# Fitting a Minibinder to a TfoX/Sxy Protein

A phenylalanine sits on a loop of a bacterial TfoX/Sxy family protein, beside strands that mix oily and charged side chains. This surface is the target for a 76-residue helical minibinder. All structures and outcomes here are computed predictions, with nothing measured.

Target sequence: MQRIGSVRAKSMFGGHGIFLQGLMFGLIADCVLYFKVDQETEIEFKARGLEAFTYNKKGKEFKMSYYQAPEEALEDDEEMNLWANKAYGAALKAASKKRKK

Starting binder: QPPGELTASTLEFIVLMLVHVATIALRNGASRKVKRRIVRRFRAKVEEVRRYASDPELRRETVDFILDMIEELESN

Backbone model:
Amino acid sequence: MQRIGSVRAKSMFGGHGIFLQGLMFGLIADCVLYFKVDQETEIEFKARGLEAFTYNKKGKEFKMSYYQAPEEALEDDEEMNLWANKAYGAALKAASKKRKK
Amino acid sequence: QPPGELTASTLEFIVLMLVHVATIALRNGASRKVKRRIVRRFRAKVEEVRRYASDPELRRETVDFILDMIEELESN
Repeated sequence: MQRIGSVRAKSMFGGHGIFLQGLMFGLIADCVLYFKVDQETEIEFKARGLEAFTYNKKGKEFKMSYYQAPEEALEDDEEMNLWANKAYGAALKAASKKRKK
Repeated sequence: QPPGELTASTLEFIVLMLVHVATIALRNGASRKVKRRIVRRFRAKVEEVRRYASDPELRRETVDFILDMIEELESN
């Protein structure tokens, strides 16, 4: 992750948020790393059978825009940089579309 | 540890972590005592968001979401 600039981690409730330039693109919860996705990159995660971070509210399941990191990202620095870069790109897209319609 | 302003990304982090905590507690059948401790922490986070989130729409949405999670914990 060092290739993409000065990454910062924040801790809360035993988990970690991974930030670059004030934007979160990674999350560590219960020792599992998740990456932020956009509509394009979500397809890649789904195709690999990786699961989204989800929650239930009033009997309905909701999906957050974070998916489990692929195993190769955890095992290889170059793969980590590739996948982290995609996640940061997704975070940039989300920030640019932050203005709600 | 209060930061200055809570950004949109930090508010997202808060929601994700509180969702995770609540999901695990409900899935594992946490005791009433454990759920009360979790609710207390969630209410403290509501106050932090109210105090330090400057965007009125994001602040309201985040608070409402956390309060809904508290309701789920107290109802189950």

That loop residue is target Phe13. The binder has its own Phe13, on a first helix that lies against the target's strands. Its second helix meets the loop, and its third reaches target Tyr55 and Lys57. Each candidate mutates the parent, the best binder so far.

## 1. What does F13L/V46I do?

This candidate scores far below the parent. Binder Phe13 normally nestles among target residues including Met12, Gly17, Phe19 and Met24, while binder Val46 makes no lasting contact. The mutant cannot be placed reliably. Leucine probably fails to fill the ring's space, though neither mutation is tested alone.

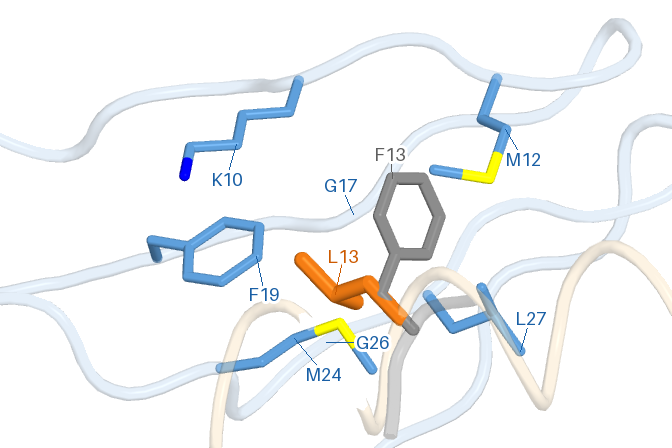
F13L overlaid on the parent's pose, with the old side chain gray, the new one orange and target residues including Met12, Phe19 and Met24 blue. Dashes in these pictures mark polar contacts in a single prediction; a bond that most other predictions lack is treated as absent in the text.

## 2. How does V19G/I24R fare?

V19G/I24R scores above the parent and replaces it. Binder Ile24 had no steady partner, but arginine forms a salt bridge with target Asp30. Glycine gives up valine's packing against target Phe53 and Tyr55, only grazing the tyrosine. The new charge pair may outweigh that loss, or glycine may relieve crowding.

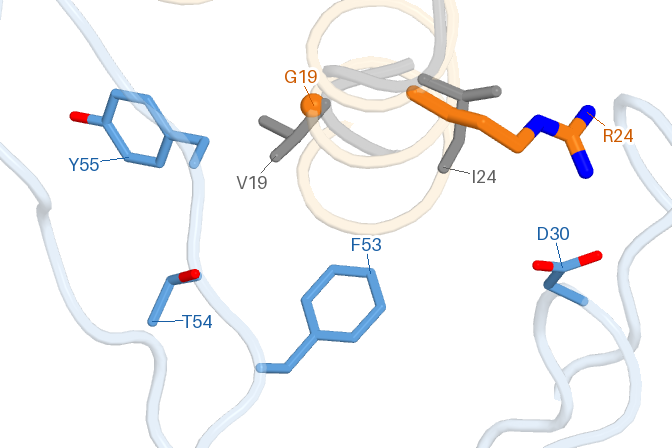
V19G/I24R beside target Asp30, Phe53 and Tyr55.

## 3. What happens with R24W/E72D?

The pair scores far below the parent, with no dependable predicted pose. Tryptophan cannot keep the salt bridge to target Asp30. Aspartate, shorter than binder Glu72, may miss that residue's packing on target Lys57 and hydrogen bond to the Lys58 backbone.

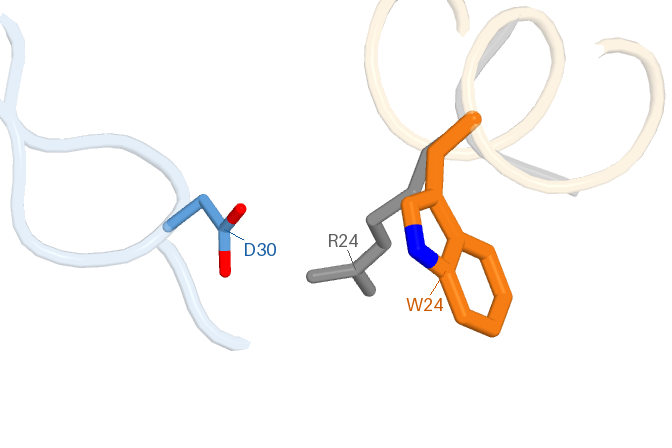
R24W overlaid on the parent's pose, near target Asp30.

## 4. Where does H20I rank?

H20I scores below the parent. Histidine touches target Ala29 and Phe53, whereas isoleucine keeps only Phe53. A flat, polar ring seems to suit this spot near target Asp30 better than a branched hydrocarbon.

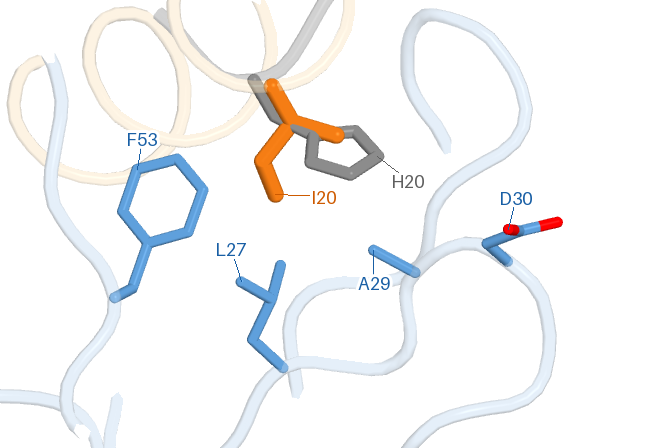
H20I with target Leu27, Ala29, Asp30 and Phe53.

## 5. What comes of T10D/L58F?

Scoring above the parent, T10D/L58F is carried forward. The parent's Thr10 only brushes target Lys10 and Phe19, while aspartate forms a salt bridge with the lysine. Binder Phe58 reaches target Lys98, where the parent's leucine has no steady contact. Either mutation could supply the gain.

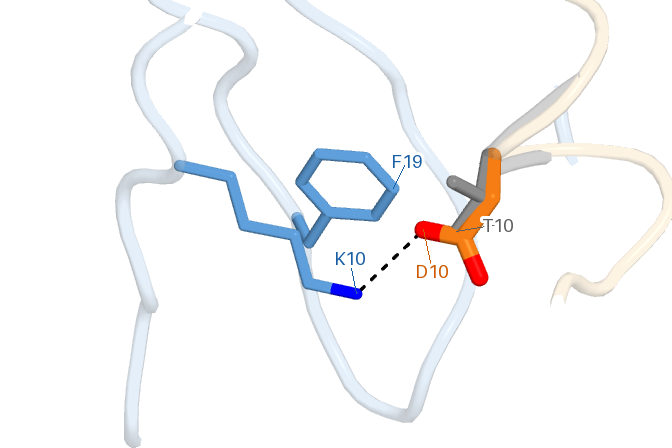
T10D beside target Lys10 and Phe19.

## 6. How does D10L/L18F compare?

It scores far below the parent. Binder Leu10 trades the salt bridge for packing against target Lys10 and Phe19, and binder Phe18 adds target Met12 to leucine's contact with target Phe13. Binder Ser9 also stops packing against target Met24. Extra oily contact apparently cannot offset the lost charge pair, or the new ring fits awkwardly.

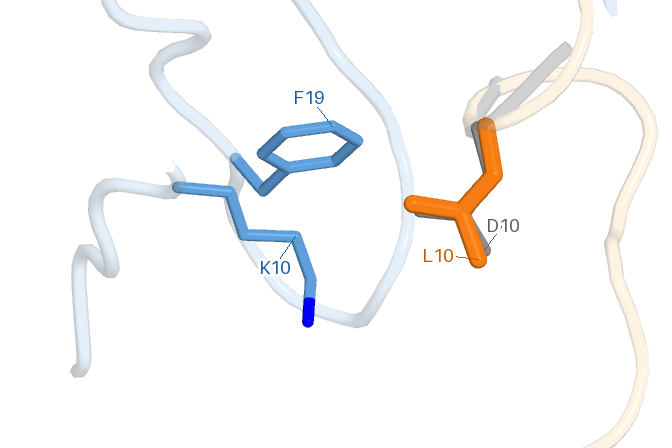
D10L beside target Lys10 and Phe19.

## 7. What does M17N/G19K change?

This candidate scores far below the parent, and its placement is uncertain. Binder Met17 had rested against target Met12, Gly15 and Leu27, a nonpolar patch that probably suits asparagine poorly. Lysine also adds bulk and charge where binder Gly19 skimmed target Tyr55.

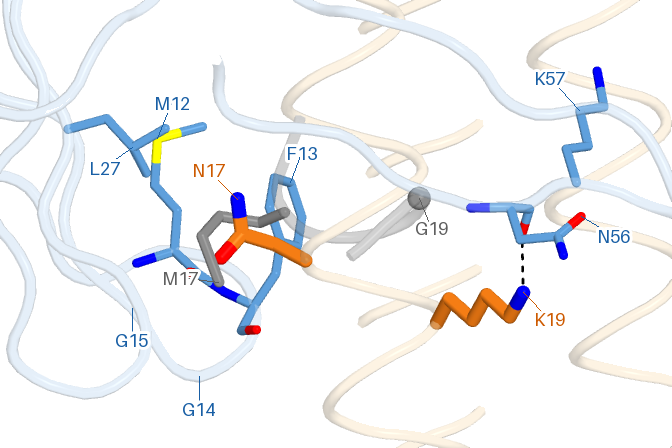
M17N/G19K with target Met12, Gly15, Leu27, Asn56 and Lys57.

## 8. How does F65I/M69V do?

F65I/M69V scores below the parent. Binder Phe65 lies against target Tyr55, which isoleucine hardly reaches, and valine loses methionine's contact with target Lys57. The third helix seems to need longer side chains to span this gap.

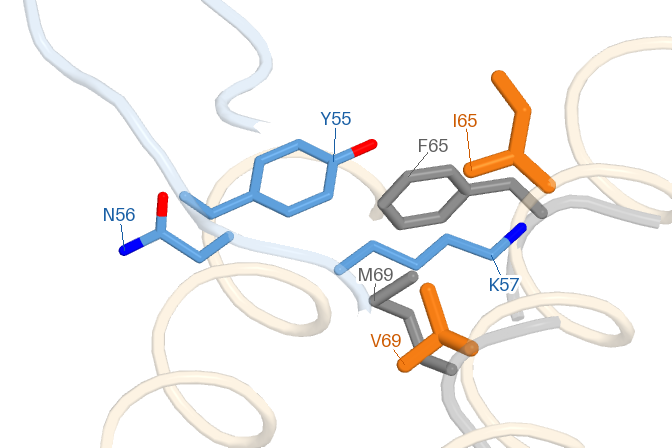
F65I/M69V facing target Tyr55, Asn56 and Lys57.

## 9. What follows from E12V/L16K?

The candidate scores far below the parent and yields no trustworthy pose. Valine cannot reproduce binder Glu12's salt bridge to target Lys36 or hydrogen bond to Tyr66. Lysine brings charge to where binder Leu16 met target Leu27, Phe53, Met64 and Tyr66. Both changes are plausibly costly.

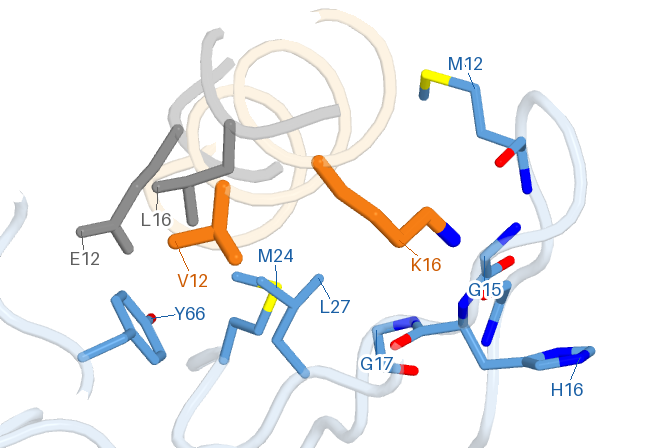
E12V/L16K overlaid on the parent's pose, with target Met24, Leu27 and Tyr66.

## 10. Where does L16A rank?

L16A scores above the parent and takes its place. Alanine keeps target Leu27, Phe53 and Met64 but lets go of Tyr66. Binder Val15 now meets target Tyr55 and Met64, and binder Glu12 meets target Met24, although binder Met17 and Thr23 lose some packing. The smaller, helix-friendly residue may let the helix settle more comfortably.

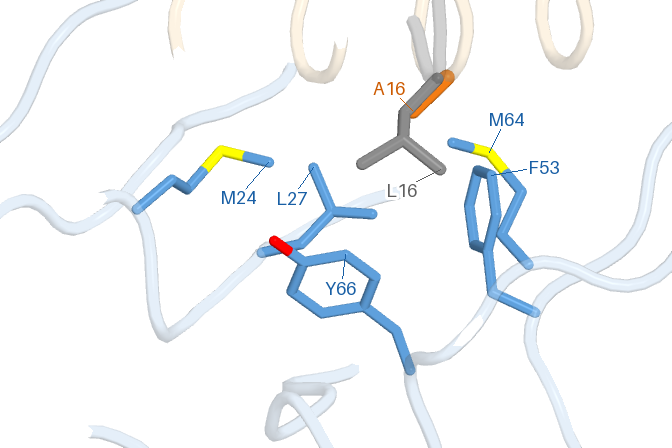
L16A among target Leu27, Phe53, Met64 and Tyr66.

## 11. What happens with D10Y/R41M?

Together these mutations score below the parent. Tyrosine leans on target Lys10 and Met12 but forfeits the salt bridge, while methionine keeps arginine's contact with target Phe13. As with D10L, the lost charge is a likely cause, though a second mutation again clouds the picture.

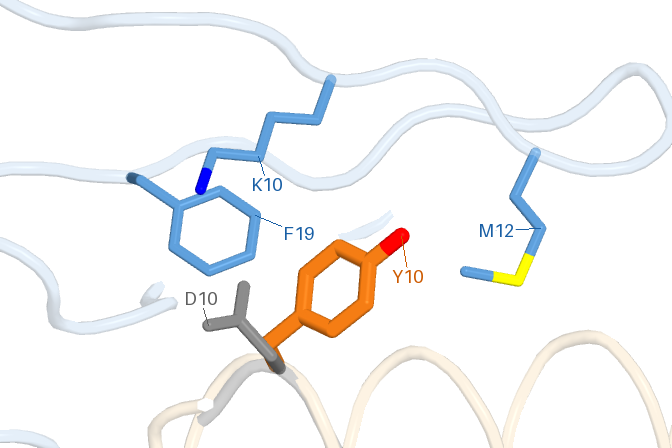
D10Y with target Lys10, Met12 and Phe19.

## 12. How does L18V/E72M fare?

It scores about level with the parent, which stays. Valine retreats from target Phe13, and methionine loses glutamate's hydrogen bond to the target Lys58 backbone and most of its packing. Binder Met17 picks up target Phe13, perhaps compensating.

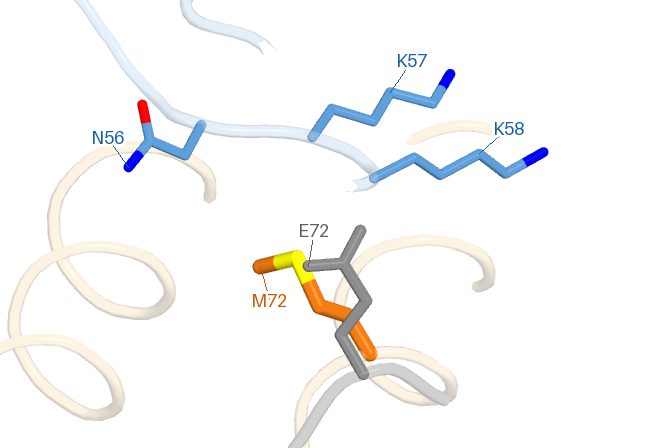
E72M near target Asn56, Lys57 and Lys58.

## 13. What does I14V/V15I do?

The swap scores much like the parent and is not kept. Binder position 14 still touches target Met12, and position 15 still touches target Tyr55 and Met64. Either branched side chain appears adequate.

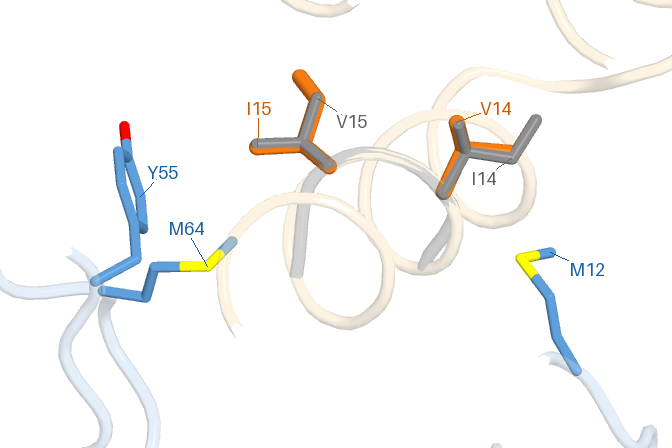
I14V/V15I with target Met12, Tyr55 and Met64.

## 14. What comes of A16P?

A16P scores far below the parent. Proline retains target Phe53 and Met64 but loses Leu27, as does binder Phe13. Binder Ser9 also loses packing against target Phe19 and Met24. Proline cannot donate a backbone hydrogen bond, so it probably distorts the helix.

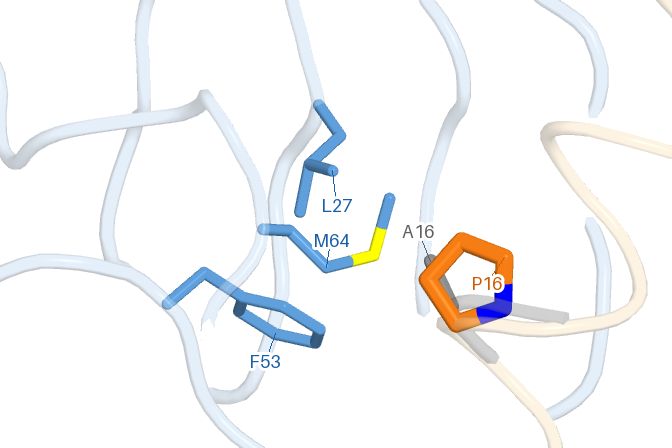
A16P among target Leu27, Phe53 and Met64.

## 15. How does T7S compare?

T7S scores about the same, leaving the parent in place. Threonine and serine on this binder loop both merely graze target Gly22, so the methyl group seems to matter little.

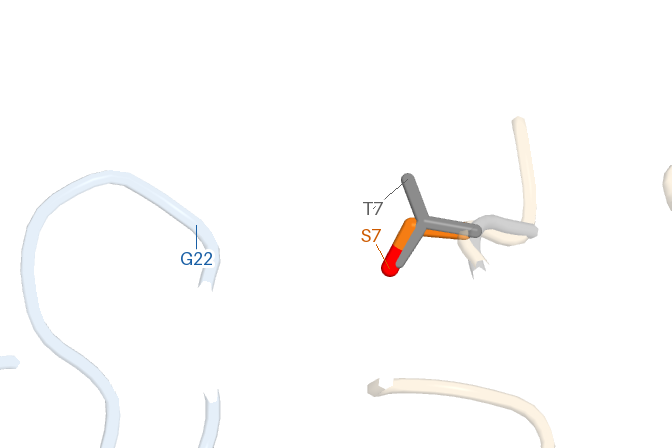
T7S near target Gly22.

## 16. What does H20K/T23Q change?

This pair scores below the parent. Binder His20 by now hydrogen-bonds to target Asp30. Lysine keeps target Phe53 but leaves Ala29 and Asp30, bonding to the Thr54 backbone instead. Glutamine touches target Tyr55 and Asn56 without threonine's bond to the Asn56 backbone. The original polar pairings appear to fit better.

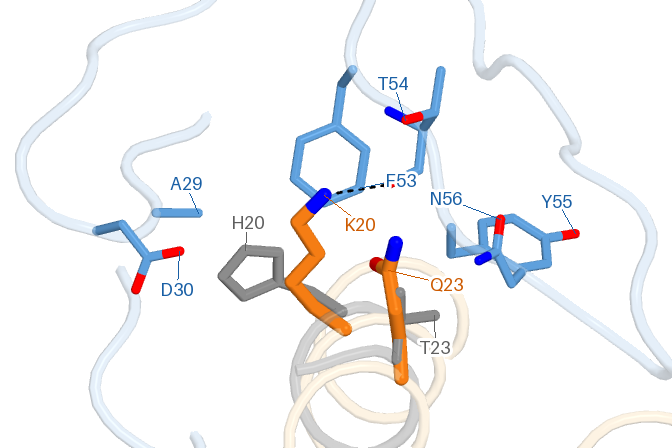
H20K/T23Q with target Asp30, Phe53, Thr54, Tyr55 and Asn56.

## 17. How does D68Q/E72Q do?

It scores on a par with the parent and is not adopted. Binder Gln68 loses aspartate's salt bridge to target Lys57, while binder Gln72 keeps the hydrogen bond to the target Lys58 backbone and adds one to that of Asn56. The effects may cancel, or that bridge may contribute little.

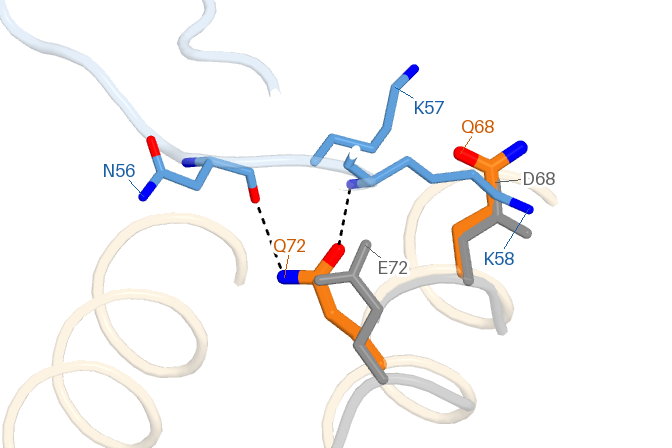
D68Q/E72Q facing target Asn56, Lys57 and Lys58.

## What does this target want?

The best design is candidate 10, which carries T10D/L16A/V19G/I24R/L58F. It scores far above the start, with a confidently predicted interface.

Final binder: QPPGELTASDLEFIVAMLGHVATRALRNGASRKVKRRIVRRFRAKVEEVRRYASDPEFRRETVDFILDMIEELESN

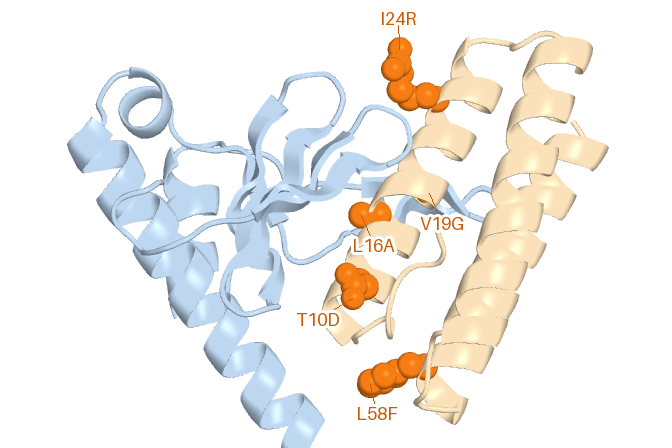
The final complex, with the target pale blue, the binder pale orange and side chains that differ from the start as orange spheres.

The predictions favor a first helix with a closely fitted nonpolar face. On the binder, that means aromatic Phe13 against the strands, small Ala16 and probably an oily Met17. Polar partners surround this core: binder Asp10 and Glu12 for target Lys10 and Lys36, binder His20 and Arg24 for target Asp30, and binder Thr23 for the target Asn56 backbone. Most of these preferences are inferred from paired mutations.

Further out, binder Leu18, Val21, Arg41 and Phe42 cradle target Phe13, and the predictions favor large side chains at binder positions 65 and 69 to reach target Tyr55 and Lys57. Binder Phe58 shows no steady contact in the final model, so its role is unclear. Binder positions 7, 14, 15 and 68 tolerate modest changes.

The changes to avoid on the binder are proline in the first helix, isoleucine at position 20 and, less certainly, a smaller residue at 13, lysine at 16 or 19, and trading the first helix's salt bridges for hydrophobic packing.